Scientist: Which surface of the target, small ribosomal subunit protein bS20 from the PVC group, does this antibody Fv cover?

The target sequence is MPHHQAQKKSLRQDAKRYERNRSAKSRVRTLEKKLRATLAKGDVEGARAQFKDVQKALDHAKSRKLLKAETVSRKKGQLAKHVNALAASSAQ

The starting design is VH: EVKLVESGGGLVQPGGSLSLSCAASGFTFSNYAMTWVRQPPGKALEWLALILDKAFGYTTEYSASVKGRFTISRDNSQSILYLQMNALRAEDSATYYCTRNGAFGPGRSYWGQGTTLTVSS VL: DIQMTQSPASLSVSVGETVTITCRATKNIYDILAWYQQKQGRSPQLLVYAADKLADGVPSRFSGSGSGTQFSLRINSLQSEDFGNYYCQHSWDFPMTFGGGTKLEIK

Predicted structure:
């Protein structure tokens, strides 16, 4: 009985962890796609707000070890460059 | 009225240093990214360096041709943009422009009159 | 770095003619492209921003078009004040490179 209950609990916890991990990665991809679409439209204020959301999601994924620190830093750097370029090219 | 005035150009020997200034007026300086662009005599415009506004933490970007030798900076209290130029070469000889421009703007451009640097022995 | 290839390098044309100047980017820059006019001894002046939007005070004989990697500046019915140098520039990424320029001369 205890061996079977411990095994079942472990399987349920593994499934729950997998779902949280998949959801966190999917959120990063969704937010990044939304930001890139906003950048393509030239919407500086929308891009600034969405970039903050992407940074938060990337940091969350890093803290959960779903993405390596190097991957998070590279993605932040690439997206920051596009947001910064758009901001620099827009007056006021 | 938006106004940009460059100064500090002159004659410098190769390997020398020079600092350019750009006095800005007519707008809230800290709210705008600022750029240095140069143009050698009879040649094309070359983008050099940019410093972002307050909302983006005044971060900087450089062209490969000047990175490590030139430093862009700003004094937001005095509304002055700077370009510190070290290890100057003959190919750095150009007119240097201070500008507040972009491909996505309200349909206006603001350039200074330029200041001329000549690097020769 | 994104390179901008501008053509032709020079044009010799008469007043009243129509010209087209082209600019090609090595990567997709969407519509984040500007055109500048520079007369001899003067600072550049913005003609077109966001690929196809005229800057303030620019005559309607100027028009910009294109998106992605291919862009054009068209000048209909050239006037004597239109002669000079023309540059495209992108602002999609750093460095914000200029095209090599087009010199427009009186024939």
């Amino acid at each position: 009985m205890p061996h079977h209950q411990a095994q079942k609990k472990s399987l349920r916890q593994d499934a729950k962890r997998y779902e949280r991990n998949r959801s966190a990665k999917s959120r990063v991809r969704t937010l990044e796609k939304k930001l890139r679409a906003t950048l393509a439209k030239g919407d500086v204020e929308g891009a600034r707000a969405q970039f903050k959301d992407v940074q938060k999601a990337l940091d969350h994924a890093k803290s959960r070890k779903l993405l390596k620190a190097e991957t998070v830093s590279r993605k932040k750097g690439q997206l920051a460059k596009h947001v910064n370029a758009l901001a620099a090219s827009s007056a006021q | 009225e938006v106004k940009l005035v460059e100064s500090g150009g002159g004659l410098v020997q190769p390997g020398g240093s020079l600092s350019l200034s750009c006095a800005a007026s007519g707008f809230t300086f800290s709210n705008y990214a600022m750029t240095w662009v140069r143009q050698p005599p009879g040649k094309a415009l070359e983008w050099l360096a940019l410093i972002l506004d307050k909302a983006f933490g005044y971060t900087t970007e450089y062209s490969a041709s000047v990175k490590g030798r030139f430093t862009i900076s700003r004094d937001n209290s005095q509304s002055i943009l700077y370009l510190q130029m070290n290890a100057l070469r003959a190919e750095d000889s150009a007119t240097y422009y201070c500008t507040r421009n972009g491909a996505f703007g309200p349909g206006r451009s603001y350039w200074g009159q330029g200041t001329t640097l000549t690097v020769s022995s | 770095d994104i390179q901008m290839t501008q053509s032709p390098a020079s044009l010799s044309v008469s007043v009243g003619e129509t010209v087209t100047i082209t600019c090609r980017a090595t990567k997709n820059i969407y519509d984040i492209l500007a055109w500048y006019q520079q007369k001899q001894g003067r600072s550049p002046q913005l003609l077109v921003y966001a690929a196809d939007k005229l800057a303030d005070g620019v005559p309607s004989r100027f028009s910009g078009s294109g998106s992605g990697t291919q862009f054009s500046l068209r000048i209909n019915s050239l006037q004597s004040e239109d002669f000079g140098n023309y540059y495209c520039q992108h602002s999609w990424d750093f460095p914000m490179t200029f095209g090599g320029g087009t010199k427009l001369e009186i024939k």

Colleague: The modelled site spans two helical stretches and the C-terminal tail. All structures and binding outcomes here are computed estimates, and none is measured. H: and L: mark the binder's heavy and light chains, each numbered sequentially, and residues without a prefix are the target's.

Scientist: The first candidate is H:L50I, in CDR-H2. The starting design has no reliable pose to show what the leucine touches. After this swap, does predicted binding go down?

Colleague: Yes, it goes down. The isoleucine version cannot be placed reliably either, so contacts offer no explanation. The starting design remains the current lead.

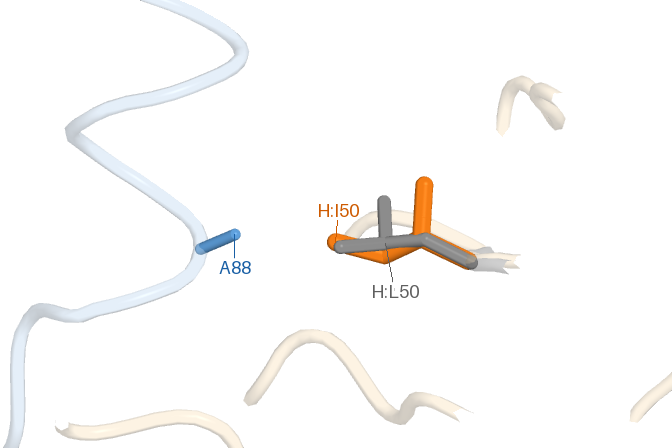
H:L50I is shown near Ala88, with the old binder laid onto the new pose, the old side chain gray, the new one orange and target residues blue. These views use one predicted model apiece and draw its polar contacts as dashes; the text follows the consensus of the predictions, so the two can differ.

Scientist: L:D31T changes a CDR-L1 aspartate whose contacts are likewise unknown. Is this candidate expected to bind worse?

Colleague: No, far better, and it becomes the current lead. A pose now emerges, with L:Thr31 just grazing Ala40. So light a contact hardly explains the gain; removing a negative charge beside a nonpolar patch may matter more.

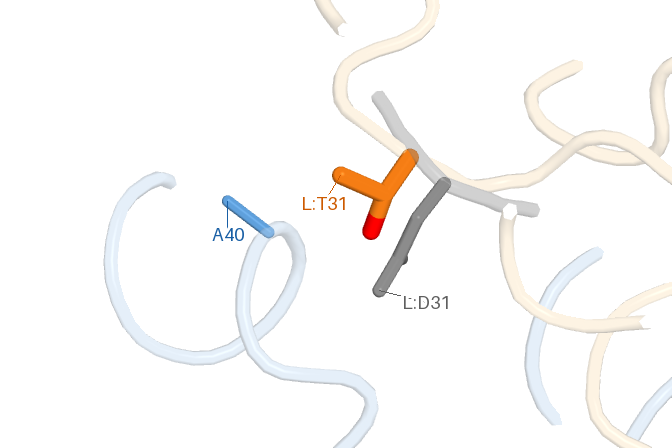
L:D31T is shown with target Ala40.

Scientist: In CDR-L3, L:Trp92 rests against Leu39 and His82, and its backbone hydrogen-bonds to His82. Might L:W92E make a weaker binder in the predictions?

Colleague: Yes, a far weaker one, with no dependable pose. A charged glutamate probably cannot replace a broad ring that spans both helices.

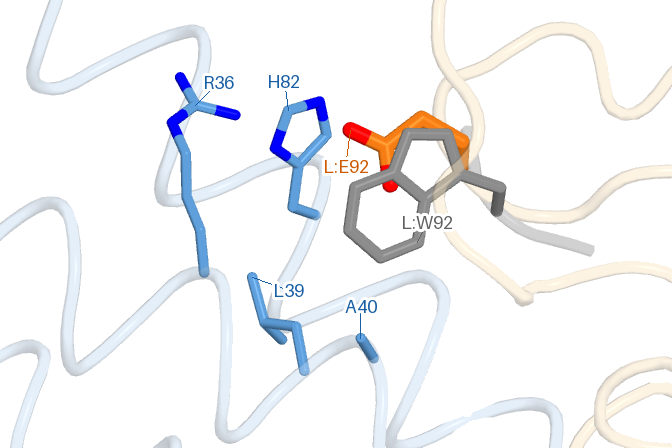
L:W92E is shown with Arg36, Leu39, Ala40 and His82.

Scientist: H:Asp53 in CDR-H2 brushes Gln92, and L:Asp93 in CDR-L3 lies against His82. After H:D53E/L:D93E, does modelled binding drop?

Colleague: Yes, it drops. H:Glu53 brushes Ala87 instead, while L:Glu93 stays on His82. The longer acids may add flexibility without adding grip, but neither can be blamed alone.

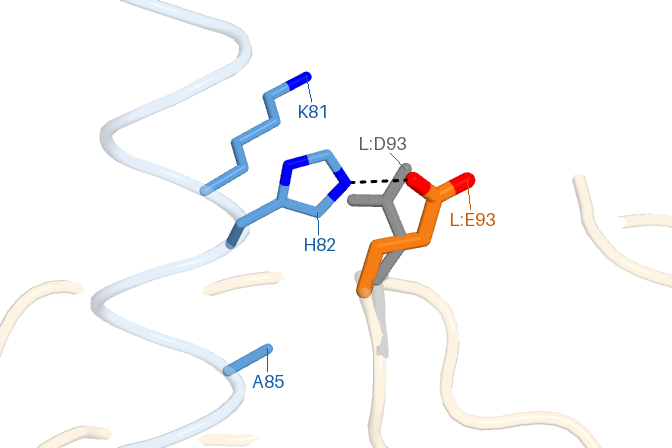
L:D93E is shown with Lys81, His82 and Ala85.

Scientist: Also in CDR-L3, L:Ser91 skims Ala85, Leu86 and Ser89, and L:Phe94 covers Lys81, Asn84 and Ala85. Is L:S91E/L:F94V predicted to bind worse?

Colleague: Yes, worse. L:Glu91 hydrogen-bonds to Ser89, and L:Val94 keeps Lys81 and Ala85 but loses Asn84. Elsewhere, H:Leu52 gains Ala87 and H:Glu61 hydrogen-bonds to Asn84. Partly burying a charge or shrinking a hydrophobic side chain may outweigh those gains.

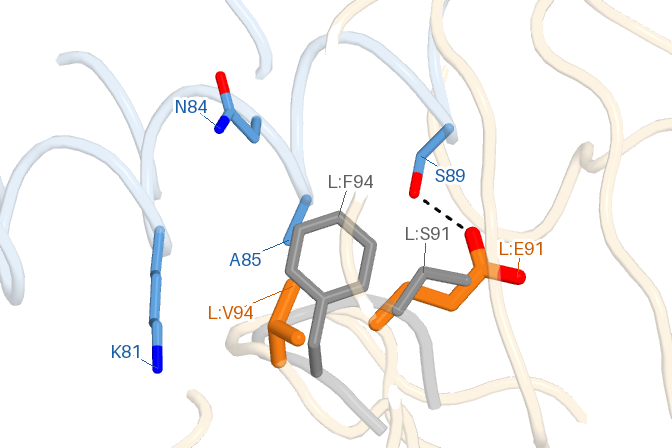
L:S91E/L:F94V is shown with Lys81, Asn84, Ala85 and Ser89.

Scientist: In CDR-H3, H:Asn101 lightly touches Ala88 and Ser89, while H:Arg108 has no lasting contact. Can you tell me whether H:N101T/H:R108K weakens computed binding?

Colleague: It strengthens it, in fact, and both swaps join the current lead. H:Thr101 only grazes Ala88 and H:Lys108 finds no steady partner, so the contacts leave the gain unexplained.

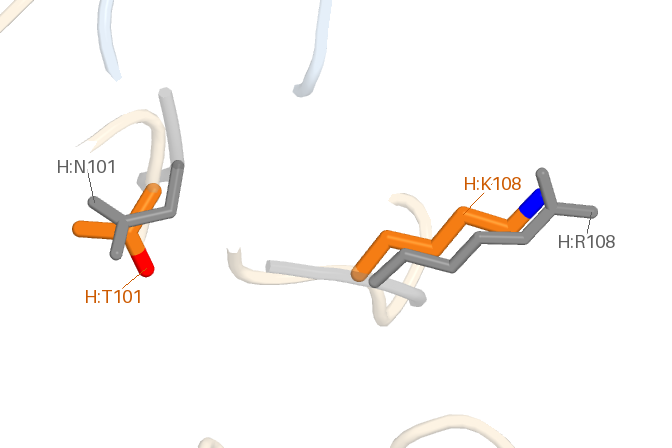
H:N101T/H:R108K is shown with no target residue close enough to draw.

Scientist: H:Leu52 in CDR-H2 sits on Asn84 and Ala88, and H:Gly102 in CDR-H3 just reaches Ser89. After H:L52R/H:G102P, does predicted binding fall?

Colleague: Yes, it falls steeply, and the pose becomes uncertain. Arginine may suit this snug spot poorly, or proline may distort the loop.

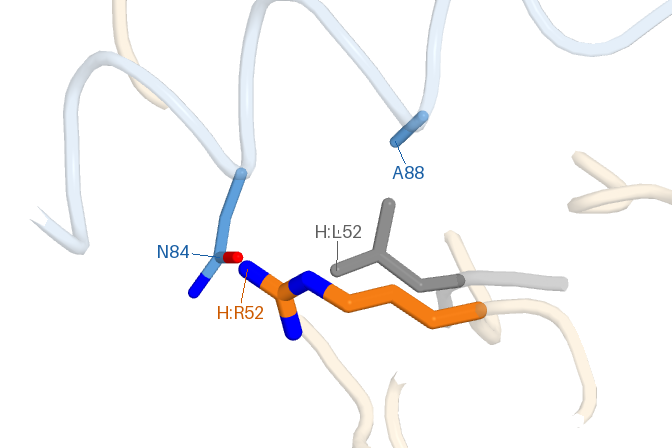
H:L52R is shown with Asn84 and Ala88.

Scientist: L:W92Y puts tyrosine in place of the tryptophan on Leu39 and His82. Is that candidate expected to bind worse?

Colleague: Yes, far worse. L:Tyr92 retains the packing and backbone hydrogen bond with His82 but loses Leu39. An aromatic ring alone seems insufficient, and tryptophan's particular shape probably matters.

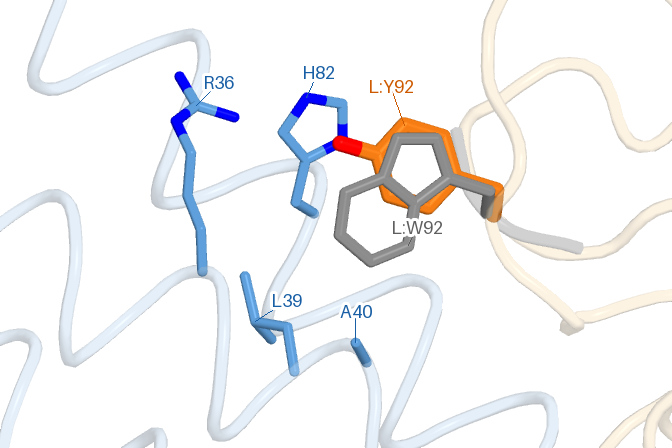
L:W92Y is shown with Arg36, Leu39, Ala40 and His82.

Scientist: H:Phe56 in CDR-H2 leans on Arg48 and Ala87. I wonder whether H:F56L makes a weaker binder.

Colleague: Yes, a weaker one, as modelled. H:Leu56 meets Asn84 instead, and H:Leu52 loses Ala88. The flat ring likely bridges the two helices in a way that branched leucine cannot.

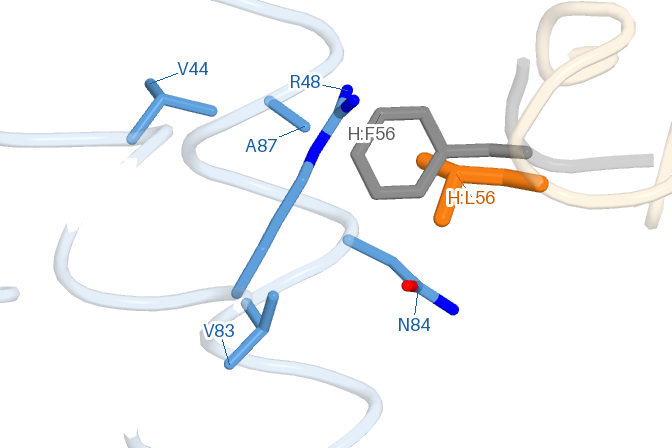
H:F56L is shown with Val44, Arg48, Val83, Asn84 and Ala87.

Scientist: H:L52W/L:M96F replaces the leucine on Asn84 and Ala88 and a CDR-L3 methionine on Ala85. Does computed binding go down?

Colleague: Yes, a long way down, leaving no trustworthy pose. Alanines let the helix approach closely, so one or both rigid rings may crowd it.

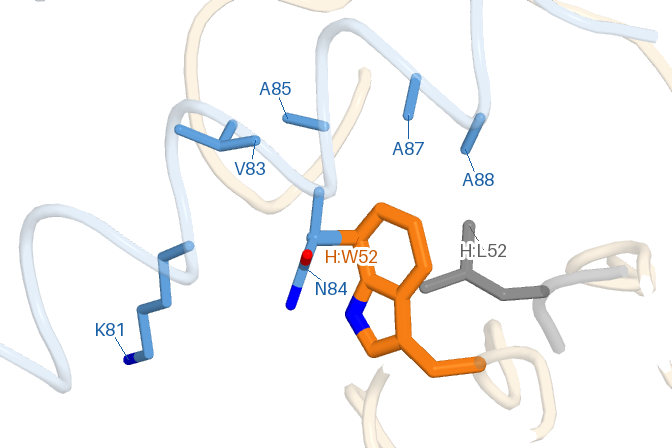
H:L52W is shown with Lys81, Val83, Asn84, Ala85, Ala87 and Ala88.

Scientist: H:Tyr32 in CDR-H1 brushes Gln92, and L:Trp92 still spans Leu39 and His82. Is H:Y32P/L:W92M predicted to bind worse?

Colleague: Yes, worse. H:Pro32 makes no steady contact, and L:Met92 touches His82 but lacks both Leu39 and the backbone hydrogen bond. That fits a need for tryptophan, though the proline may contribute.

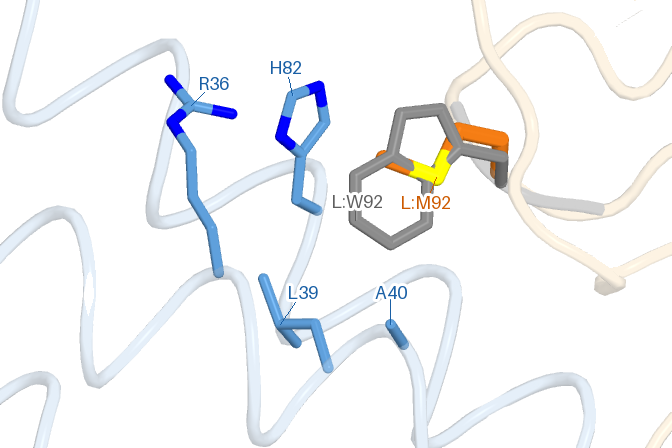
L:W92M is shown with Arg36, Leu39, Ala40 and His82.

Scientist: H:Phe104 in CDR-H3 contacts Lys41, Gly42 and Leu86, with a backbone-to-backbone hydrogen bond to Ser89. L:Phe94 covers Lys81, Asn84 and Ala85. Might H:F104K/L:F94L give weaker predicted binding?

Colleague: Not weaker; stronger, in fact, and this becomes the current lead. The pose shifts: H:Lys104 has no stable contact, H:Gly105 loses its backbone bond to Ser89, and L:Leu94 keeps Lys81 and Ala85. Meanwhile H:Leu52 gains Ala87, H:Phe56 gains Val44, and H:Glu61 hydrogen-bonds to Asn84. The new seating may more than repay the losses, but neither swap earns the credit alone.

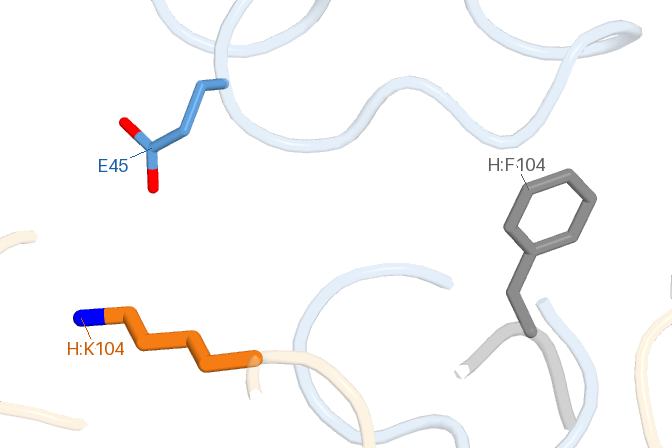
H:F104K is shown with Glu45, with the old binder laid onto the new pose.

Scientist: The backbone of H:Ala55 in CDR-H2 hydrogen-bonds to Arg48. After H:A55T, does modelled binding drop?

Colleague: No, it stays about level, and the current lead keeps alanine. H:Thr55 merely grazes Arg48, which suggests that the hydrogen bond is dispensable.

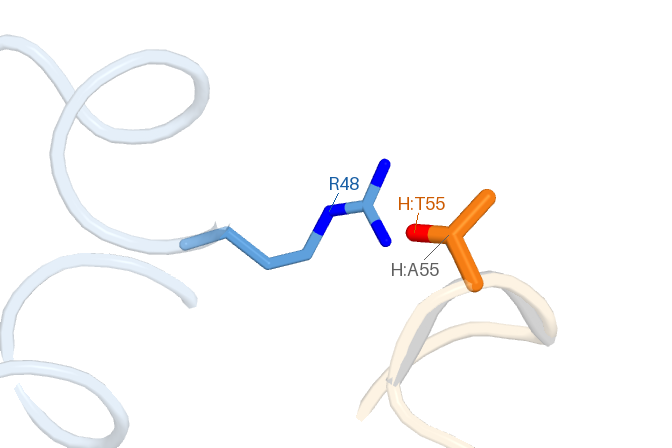
H:A55T is shown with Arg48.

Scientist: Neither H:Asn31 in CDR-H1 nor H:Gly107 in CDR-H3 touches the target consistently. Is H:N31D/H:G107P expected to bind worse?

Colleague: No, about equally, and the swaps are not kept. The new residues also lack steady contacts, which probably explains the tolerance.

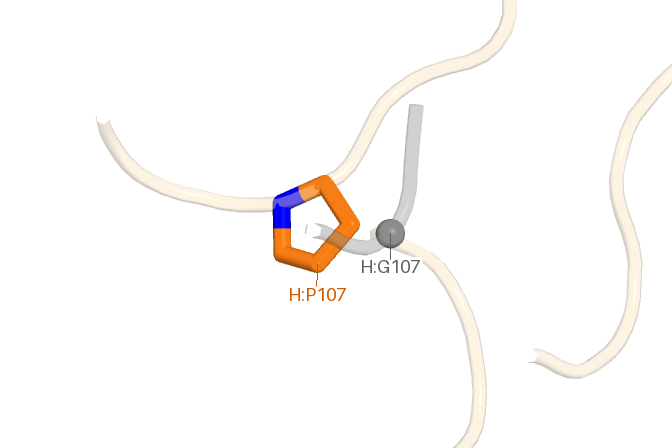
H:G107P is shown with no target residue near enough to draw.

Scientist: H:Thr101 now rests on Ala88 and Ser89 and hydrogen-bonds to the Ala88 backbone, while H:Lys108 skims Ser90. I wonder whether reverting them with H:T101N/H:K108R makes a weaker binder.

Colleague: Not weaker, just about equivalent in the predictions, so the current lead stands. H:Asn101 keeps the packing without the hydrogen bond, and H:Arg108 also skims Ser90. The pair's earlier advantage may depend on the surrounding sequence or pose.

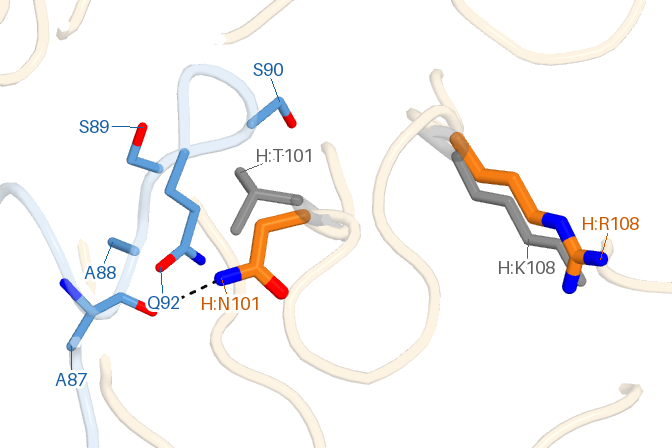
H:T101N/H:K108R is shown with Ala87, Ala88, Ser89, Ser90 and Gln92.

Scientist: Which design comes out best overall?

Colleague: The one carrying H:N101T/H:F104K/H:R108K and L:D31T/L:F94L. It is predicted to bind far better than the start, with a confidently modelled interface.

Its sequence is VH: EVKLVESGGGLVQPGGSLSLSCAASGFTFSNYAMTWVRQPPGKALEWLALILDKAFGYTTEYSASVKGRFTISRDNSQSILYLQMNALRAEDSATYYCTRTGAKGPGKSYWGQGTTLTVSS VL: DIQMTQSPASLSVSVGETVTITCRATKNIYTILAWYQQKQGRSPQLLVYAADKLADGVPSRFSGSGSGTQFSLRINSLQSEDFGNYYCQHSWDLPMTFGGGTKLEIK

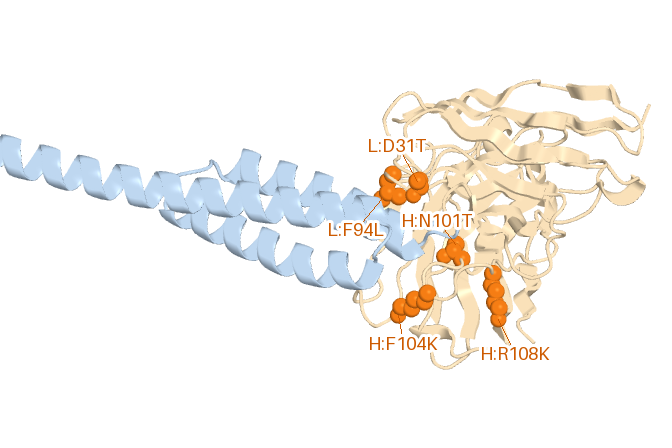
The whole final complex is shown with the target pale blue, the binder pale orange and the side chains that differ from the start as orange spheres.

Scientist: So what does this target want from a binder?

Colleague: The predictions favor two aromatic bridges between its helices: L:Trp92 across Leu39 and His82, and H:Phe56 across Val44, Arg48 and Ala87. Along the alanine-rich face they favor medium-sized nonpolar side chains, with H:Leu50 and H:Leu52 over Ala88, and L:Leu94 and L:Met96 over Ala85. Beside Ala40, neutral L:Thr31 is strongly preferred to aspartate.

Polar groups complete the modelled interface. Framework H:Glu61 hydrogen-bonds to Asn84, while the small H:Thr101, L:Ser91 and H:Ser109 bond to Ala88, Ser89 and Ser90 respectively. L:Tyr49 and L:Ala50 hold the tail at Ala91 and Gln92. None of these is examined by a single swap.

The predictions argue most directly against replacing either aromatic bridge. Less certainly, since the swaps come in pairs, they discourage charge or bulk in place of H:Leu52, a ring for L:Met96, glutamate for L:Ser91 and proline for H:Gly102.